The target was a GNAT family N-acetyltransferase from Planctomycetota.

Target sequence: MASVKIDIVGMDELDLIVNLYGQIFQPPQDHAYFRRRLEAHRVSLMMVAELERRPVGFLVGYELRYTTYYAWLIGVLPDARRMGVASQLLEAQEAWCRENDYEMVRFECYNHHRPVLHVALSHGFSIVGIRYDSRTLGNLVIFEKQLREDTA

Starting nanobody, numbered sequentially rather than by an antibody scheme: QVQLQESGGGLVQAGGSLRLSCAASGSISSDDVMGWYRQAPGKEREFVATINWEGNTNYADSVKGRFTISRDNAKNTVYLQMNSLKPEDTAVYYCAVIDLSPDFSPIPSYYWGQGTQVTVSS

A model of the two together, with the target as the first chain:
């Protein structure tokens, strides 16, 4: 089985994020959209996952508040799904958060997508809230994971 | 990779009825939300109605009681029955498929049809 390679990317490689986003989400967004969001926060993280040297997934997140990191986006190309890419991105993000002294990771997703809910719960996230969006008729589930461990 | 085909628009007198339909094809999940939006000349596109895979619905206040959204999940087709039409209902009507993100994201994706013109004369 081919290994997934995950690298942190900077603003000079924002094109990778923009291109992957446009293949996964609709409508596509431009550089200004991402730059504006990332520049609004003092700390941000971007990662790209490659499968056999092809970019197939990404994540974007940022510091929401002191010691709390917000996992804003994790996306995987349709033809690379069910190969563990999203889980490996999540794990790489968590490792980075621990190395950077974050105590909490927060993210949100819609509840009808059961595989995402299962991945979140199996990785130790807790459901801390739900928001109903009447226009999409969807429930947005709010997850948090405490990273602080009593190991020292 | 989602294709939407609207039909059923046209010219109708005030008080009349029209039925719009929209067939979706391509990479469609049965869990996707479907809906109708409309855009009058010089105005922004506005919400009309949505329906989810379970048949739960929501309507804009301006169309409640007059419009009914329904879907046929086997055909991936959404319908809008428009009754008691008024001149202010004149617009291009757009079918939408709303993909609530399958990954860790709070951002839904919207796929749009080309639109069908509805004109209501007084």
């Amino acid at each position: 089985m081919a290994s997934v390679k995950i690298d942190i990317v900077g603003m000079d490689e924002l094109d990778l994020i923009v291109n992957l986003y446009g293949q996964i989400f609709q409508p596509p967004q431009d550089h200004a959209y991402f730059r504006r969001r990332l520049e609004a926060h003092r700390v941000s993280l971007m990662m790209v996952a490659e499968l056999e040297r092809r970019p197939v997934g990404f994540l974007v997140g940022y510091e929401l508040r002191y010691t709390t990191y917000y996992a804003w986006l994790i996306g995987v190309l349709p033809d690379a799904r069910r190969m563990g890419v999203a889980s490996q991105l999540l794990e790489a993000q968590e490792a980075w958060c621990r190395e950077n002294d974050y105590e909490m990771v927060r993210f949100e997703c819609y509840n009808h997508h059961r595989p995402v809910l299962h991945v979140a719960l199996s990785h130790g996230f807790s459901i801390v809230g739900i928001r109903y969006d009447s226009r999409t008729l969807g429930n947005l589930v709010i997850f948090e994971k405490q990273l602080r461990e009593d190991t020292a | 990779q989602v294709q939407l085909q609207e039909s059923g628009g046209g010219l109708v007198q005030a008080g009349g009825s029209l039925r719009l339909s929209c067939a979706a094809s391509g990479s469609i999940s049965s869990d996707d939300v479907m809906g109708w939006y409309r855009q009058a000349p010089g105005k922004e596109r506005e919400f009309v109605a949505t329906i989810n895979w379970e048949g739960n619905t929501n309507y804009a206040d301006s169309v409640k009681g007059r419009f009914t959204i329904s879907r046929d999940n086997a055909k991936n087709t959404v319908y809008l029955q428009m009754n008691s039409l008024k001149p202010e209902d004149t617009a291009v009507y757009y079918c939408a498929v709303i993909d609530l993100s399958p990954d860790f994201s709070p951002i839904p994706s919207y796929y749009w049809g080309q639109g069908t013109q509805v004109t209501v004369s007084s």

All structures and binding outcomes described here were predicted by computation, and none was measured.

The first round made L100Q in CDR3, where the binder's Leu100 lay against the target's Tyr110, His112 and Thr136. The modelled interface deteriorated. The variant could not be placed reliably, but a polar amide probably suited those rings less well than leucine.

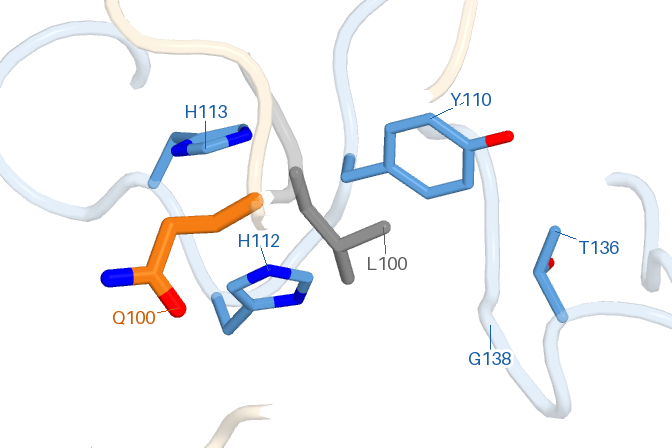
L100Q near target Tyr110, His112 and Thr136, with the old side chain gray, the new one orange and target residues blue. Here and below, any dashes link polar atoms that lie close in one sampled model; only those that persist from model to model count as bonds in the text.

Round 2 returned to the starting design for S101A/I107L in CDR3. Ser101 grazed target His113, while Ile107 rested on target Trp72 and Leu73. Together the changes made the modelled interface deteriorate. With no dependable pose, neither could be singled out.

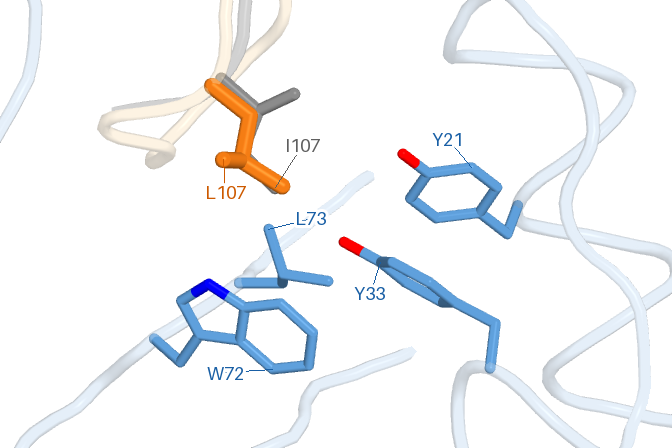
I107L beside target Trp72 and Leu73.

Next came P108H/Y111T, also in CDR3, where Pro108 met target Tyr110 and Tyr111 met target Gln26. The modelled interface deteriorated sharply, and the binder's placement was uncertain. Losing either proline's backbone restraint or tyrosine's broad surface may have been costly.

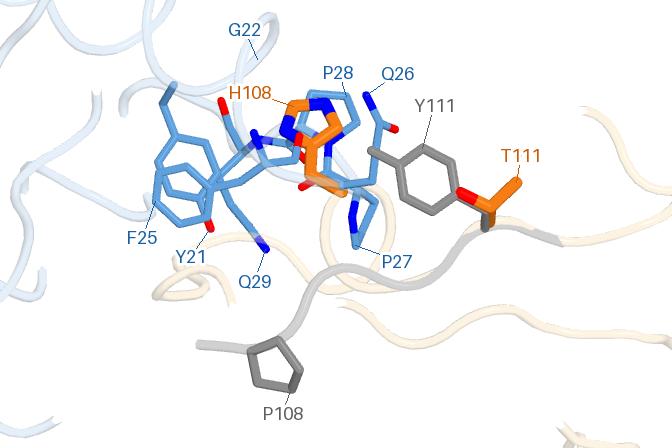
P108H/Y111T laid onto the earlier pose, near target Phe25, Gln26 and Pro27.

In round 4, V33L/P102G altered a CDR1 valine touching target Thr136 and a CDR3 proline whose backbone hydrogen-bonded to target His113. A large deterioration of the modelled interface followed. No trustworthy pose emerged to distinguish the effect of added bulk from that of added flexibility.

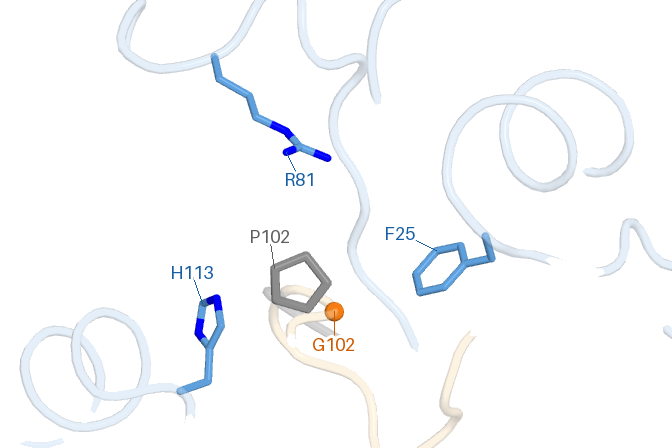
P102G with target Phe25, Arg81 and His113.

Round 5 tried S105K, replacing a small CDR3 residue that sat against target Phe25. The modelled interface deteriorated badly, leaving no clear binding mode. A long, charged side chain may have been hard to accommodate there.

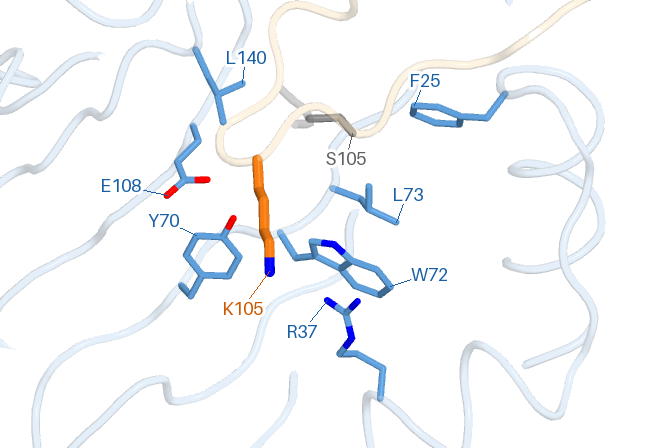
S105K laid onto the earlier pose, among target Phe25, Trp72 and Glu108.

T50E/S109N, in round 6, changed two residues that hydrogen-bonded to the target's backbone: Thr50 of CDR2 at Arg135, and Ser109 of CDR3 at Gln26. They also leaned on target Leu137 and Gln26, respectively. The modelled interface deteriorated greatly. The geometry was unresolved, though either longer side chain could have upset a close polar contact.

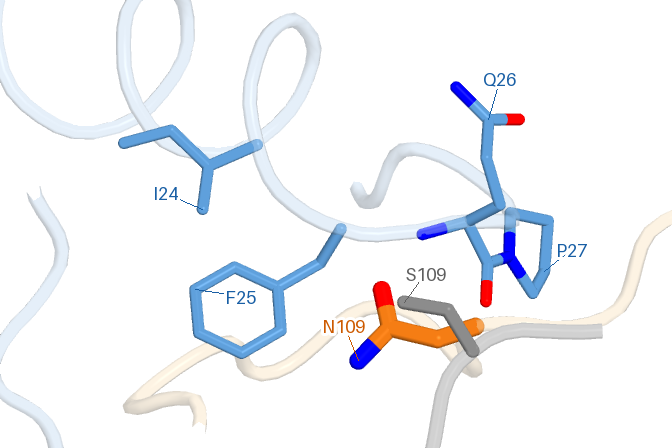
S109N laid onto the earlier pose, beside target Phe25 and Gln26.

Round 7 made S105Q at the serine adjoining target Phe25. The deterioration in the modelled interface was severe, with no reliable placement. Since neutral glutamine failed as lysine had, size seemed a likelier problem than charge.

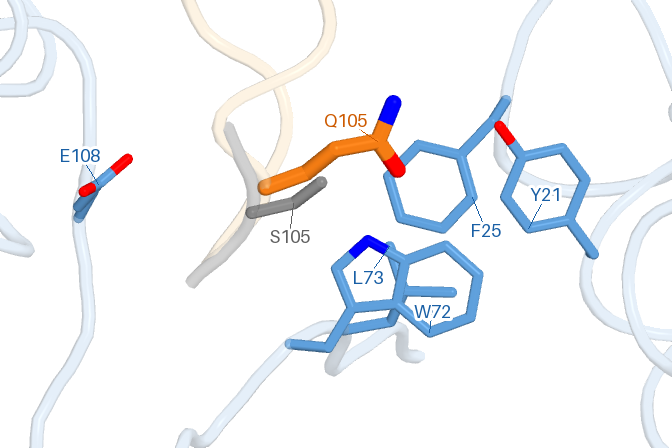
S105Q near target Phe25, Trp72 and Leu73.

Round 8 combined I98D/D103Y in CDR3. Ile98 only brushed target Thr136, whereas Asp103 lay on target Gly75 and hydrogen-bonded to the backbone of target Val76. The modelled interface deteriorated markedly. The pose was uncertain, but tyrosine would be unlikely to reproduce aspartate's short reach to the backbone, and the new charge at 98 may also have hurt.

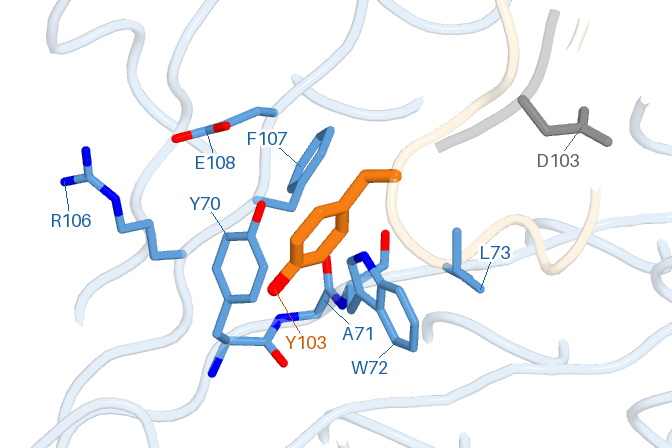
D103Y laid onto the earlier pose, with target Trp72, Phe107 and Glu108.

In round 9, L100I/Y111Q revisited the leucine on target Tyr110, His112 and Thr136 and the tyrosine on target Gln26. This pair caused the modelled interface to deteriorate and gave no convincing pose. Altered branching at 100 or the missing ring at 111 could have been responsible.

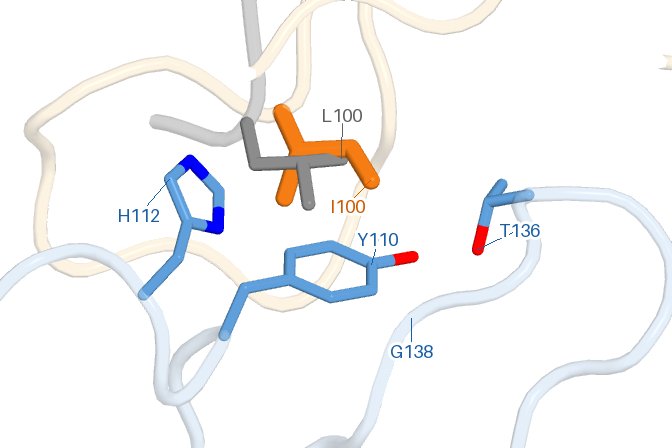
L100I beside target Tyr110, His112 and Thr136.

Round 10 applied P102G/S109N, still to the starting design, in which Pro102 bonded through its backbone to target His113 and Ser109 bonded to the backbone of target Gln26. The modelled interface improved, and this became the best design so far. Gly102 and Asn109 kept both hydrogen bonds, so the contacts did not explain the gain, though glycine may have let the loop relax. In hindsight, V33L and T50E looked the likelier culprits in rounds 4 and 6.

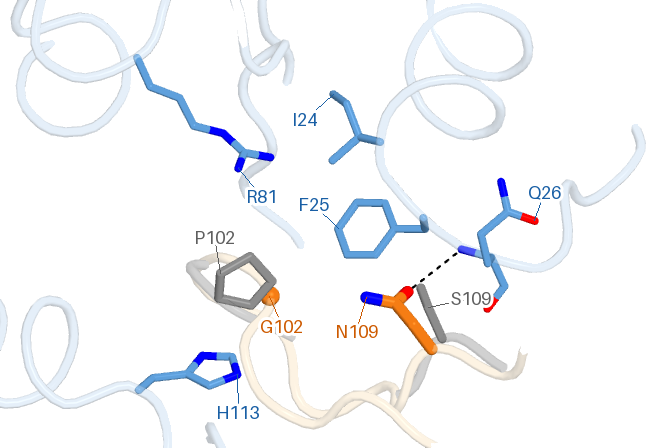
P102G/S109N with target Phe25, Gln26 and His113.

With both changes carried forward, round 11 tested L100S at the contact with target Tyr110, His112 and Thr136. The modelled interface deteriorated steeply, and no pose could be trusted. Taken with the glutamine and isoleucine variants, this suggested a need for a hydrophobic side chain, perhaps of leucine's particular shape.

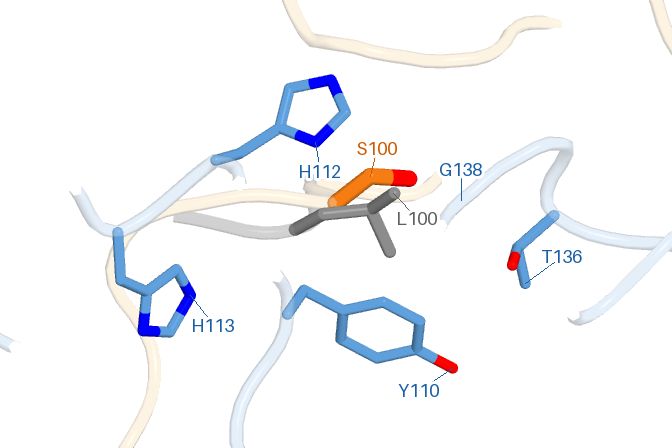
L100S laid onto the earlier pose, near target Tyr110, His112 and Thr136.

Round 12 made N58Y in CDR2, where Asn58 touched target Ser134 and hydrogen-bonded to its backbone. The change improved the modelled interface and was kept. Tyr58 gave up the hydrogen bond but lay across target Ser134 and Arg135, while the binder's Thr50 lost contact with target Leu137. A broad ring against this loop was apparently worth more than what was lost.

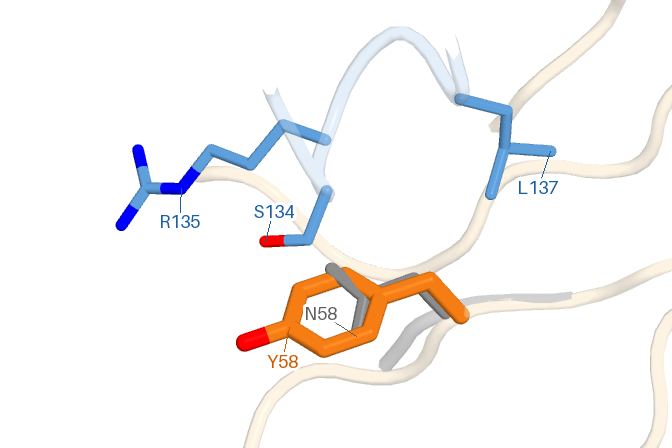
N58Y beside target Ser134, Arg135 and Leu137.

P106L followed in round 13, at a CDR3 proline nestled against target Trp72, Glu108 and Leu140. Relative to the best design so far, the modelled interface deteriorated heavily. Leu106 instead contacted target Leu73, Ile74, Phe107 and Val116. Its neighbours found some new packing, but the binder's Ser101 and Phe104 lost their backbone hydrogen bonds to target His113 and Ile74, and Asp103 left target Gly75. Proline probably held the loop in the shape those interactions required.

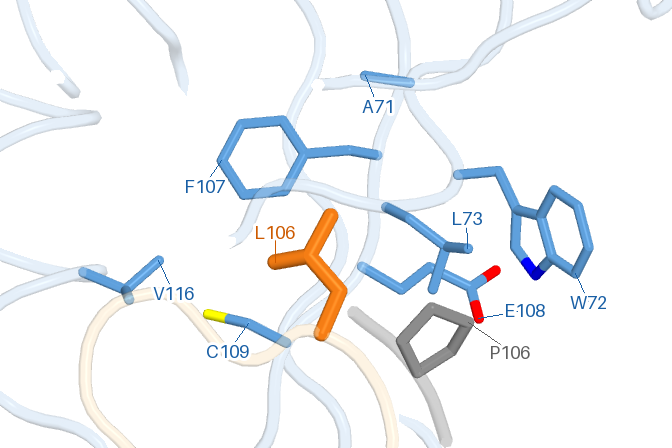
P106L among target Leu73, Phe107 and Val116.

Round 14 made F104L/Y110L in CDR3. Phe104 sat among target Ile74, Phe107, Val116 and Val119 and paired backbone to backbone with Ile74, as the binder's Tyr110 did with target Gln26. There was a large deterioration in the modelled interface. Both backbone bonds survived, but Leu104 lost target Phe107 and Val119 while picking up Ala86, and nearby loop contacts shifted. An underfilled hydrophobic pocket was a plausible cause, although Y110L may have contributed.

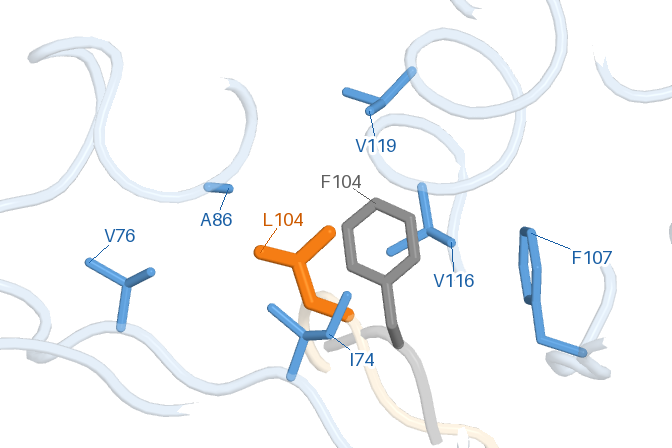
F104L with target Ile74, Ala86, Phe107, Val116 and Val119.

In round 15, I98Q/F104M replaced the same pocket phenylalanine along with Ile98, which by then rested on target Thr136. The modelled interface deteriorated severely, without a credible pose. Flexible methionine may have been a poor substitute for a flat ring, but its effect could not be separated from glutamine's.

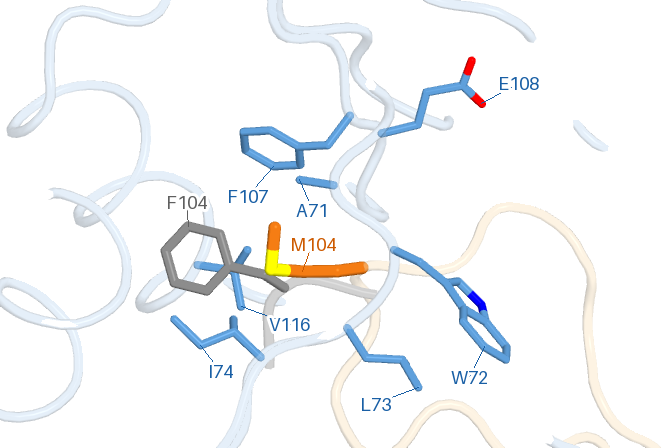
F104M near target Ile74, Phe107 and Val116.

Round 16 tried G102P/Y111L, at the glycine whose backbone bonded to target His113 and the tyrosine lying on target Gln26. The pair made the modelled interface deteriorate sharply. Pro102 touched target Phe25 but lacked the His113 bond, and Leu111 made no lasting contact. Proline had supported that bond in the starting design, so any cost it carried probably depended on the surrounding changes.

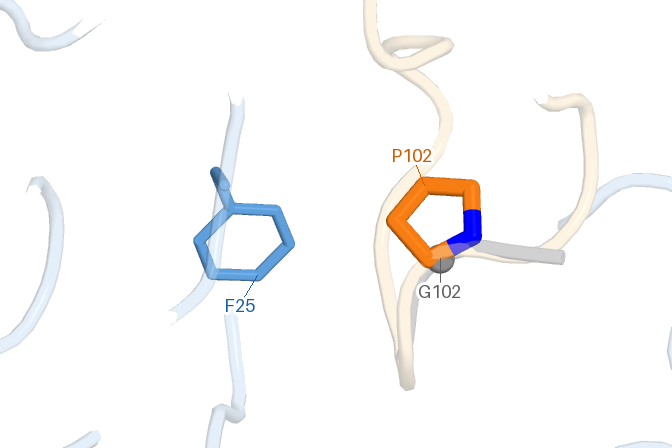
G102P beside target Phe25.

Round 17 introduced G102A/F104W, again changing the glycine bonded to target His113, together with the phenylalanine enclosed by target Ile74, Phe107, Val116 and Val119. The modelled interface improved, and both changes joined the best design so far. Trp104 retained phenylalanine's contacts and backbone bond and also reached target Leu90 and Ala120. Ala102 kept the His113 bond and, like Asp103, gained contact with target Phe25, although Pro106 left target Leu140 and Ile107 left target Trp72. Fuller occupation of the pocket likely helped, but neither change was tested alone.

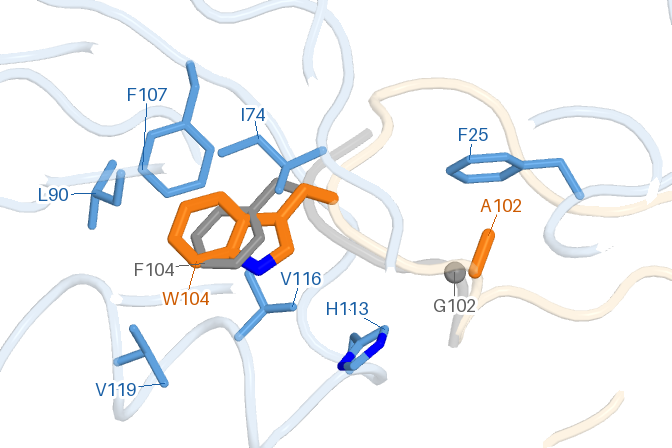
G102A/F104W with target Phe25, Ile74, Leu90, Phe107 and His113.

Round 18 made S101T/D103P. Ser101 touched target His113 and bonded to it through the backbone, while Asp103 met target Phe25 and Gly75 and bonded to the backbone of Val76. Here the modelled interface deteriorated. Thr101 kept its bond and leaned on target His112, but Pro103 retained only Phe25. Ala102 and Trp104 lost target Phe25 and Ala120, respectively, though Ile107 regained target Trp72. Proline's inability to replace aspartate's hydrogen bond was a likely factor.

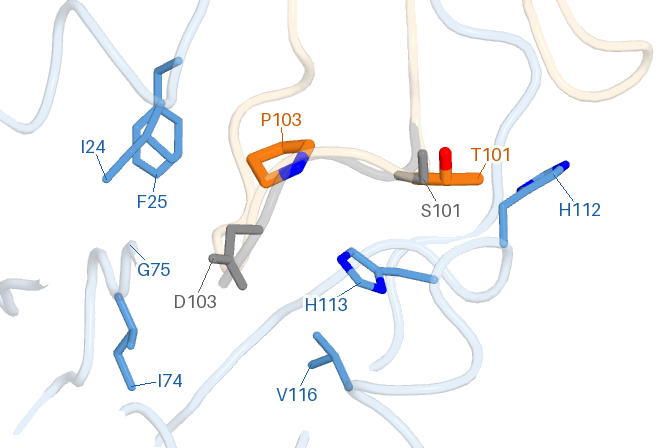
S101T/D103P near target Phe25, Gly75, His112 and His113.

The best design overall came from round 17 and carried N58Y/P102A/F104W/S109N. Its modelled interface was greatly improved over the start and was predicted with confidence.

Final sequence: QVQLQESGGGLVQAGGSLRLSCAASGSISSDDVMGWYRQAPGKEREFVATINWEGNTYYADSVKGRFTISRDNAKNTVYLQMNSLKPEDTAVYYCAVIDLSADWSPIPNYYWGQGTQVTVSS

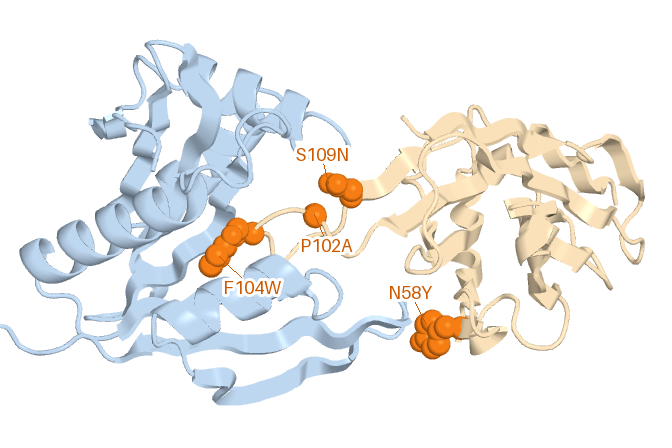
The whole final complex, with the target pale blue, the binder pale orange and side chains that differ from the start as orange spheres.

For this target, the predictions favor a CDR3 that places a large aromatic residue at 104 in the pocket lined by target Ile74, Leu90, Phe107, Val116, Val119 and Ala120. Tryptophan, paired with alanine at 102, did best. Around it they favor leucine at 100 against target Tyr110 and His112, a small serine at 105 beside target Phe25, and proline at 106, probably to shape the loop. The favored loop also keeps hydrogen bonds from the backbone of 101 and 102 to target His113, from Asp103 and Trp104 to the target backbone at Val76 and Ile74, and from Asn109 and the binder's Tyr110 to target Gln26. In CDR2, tyrosine at 58 is preferred over asparagine against target Ser134 and Arg135.

The predictions disfavor polar residues at 100, long side chains at 105, and extra packing gained at the expense of backbone hydrogen bonds. On the weaker evidence of paired changes, they also argue against nonaromatic residues at 104, acidic residues at 50 or 98, added bulk at 33, and replacing the binder's Asp103, Pro108 or Tyr111.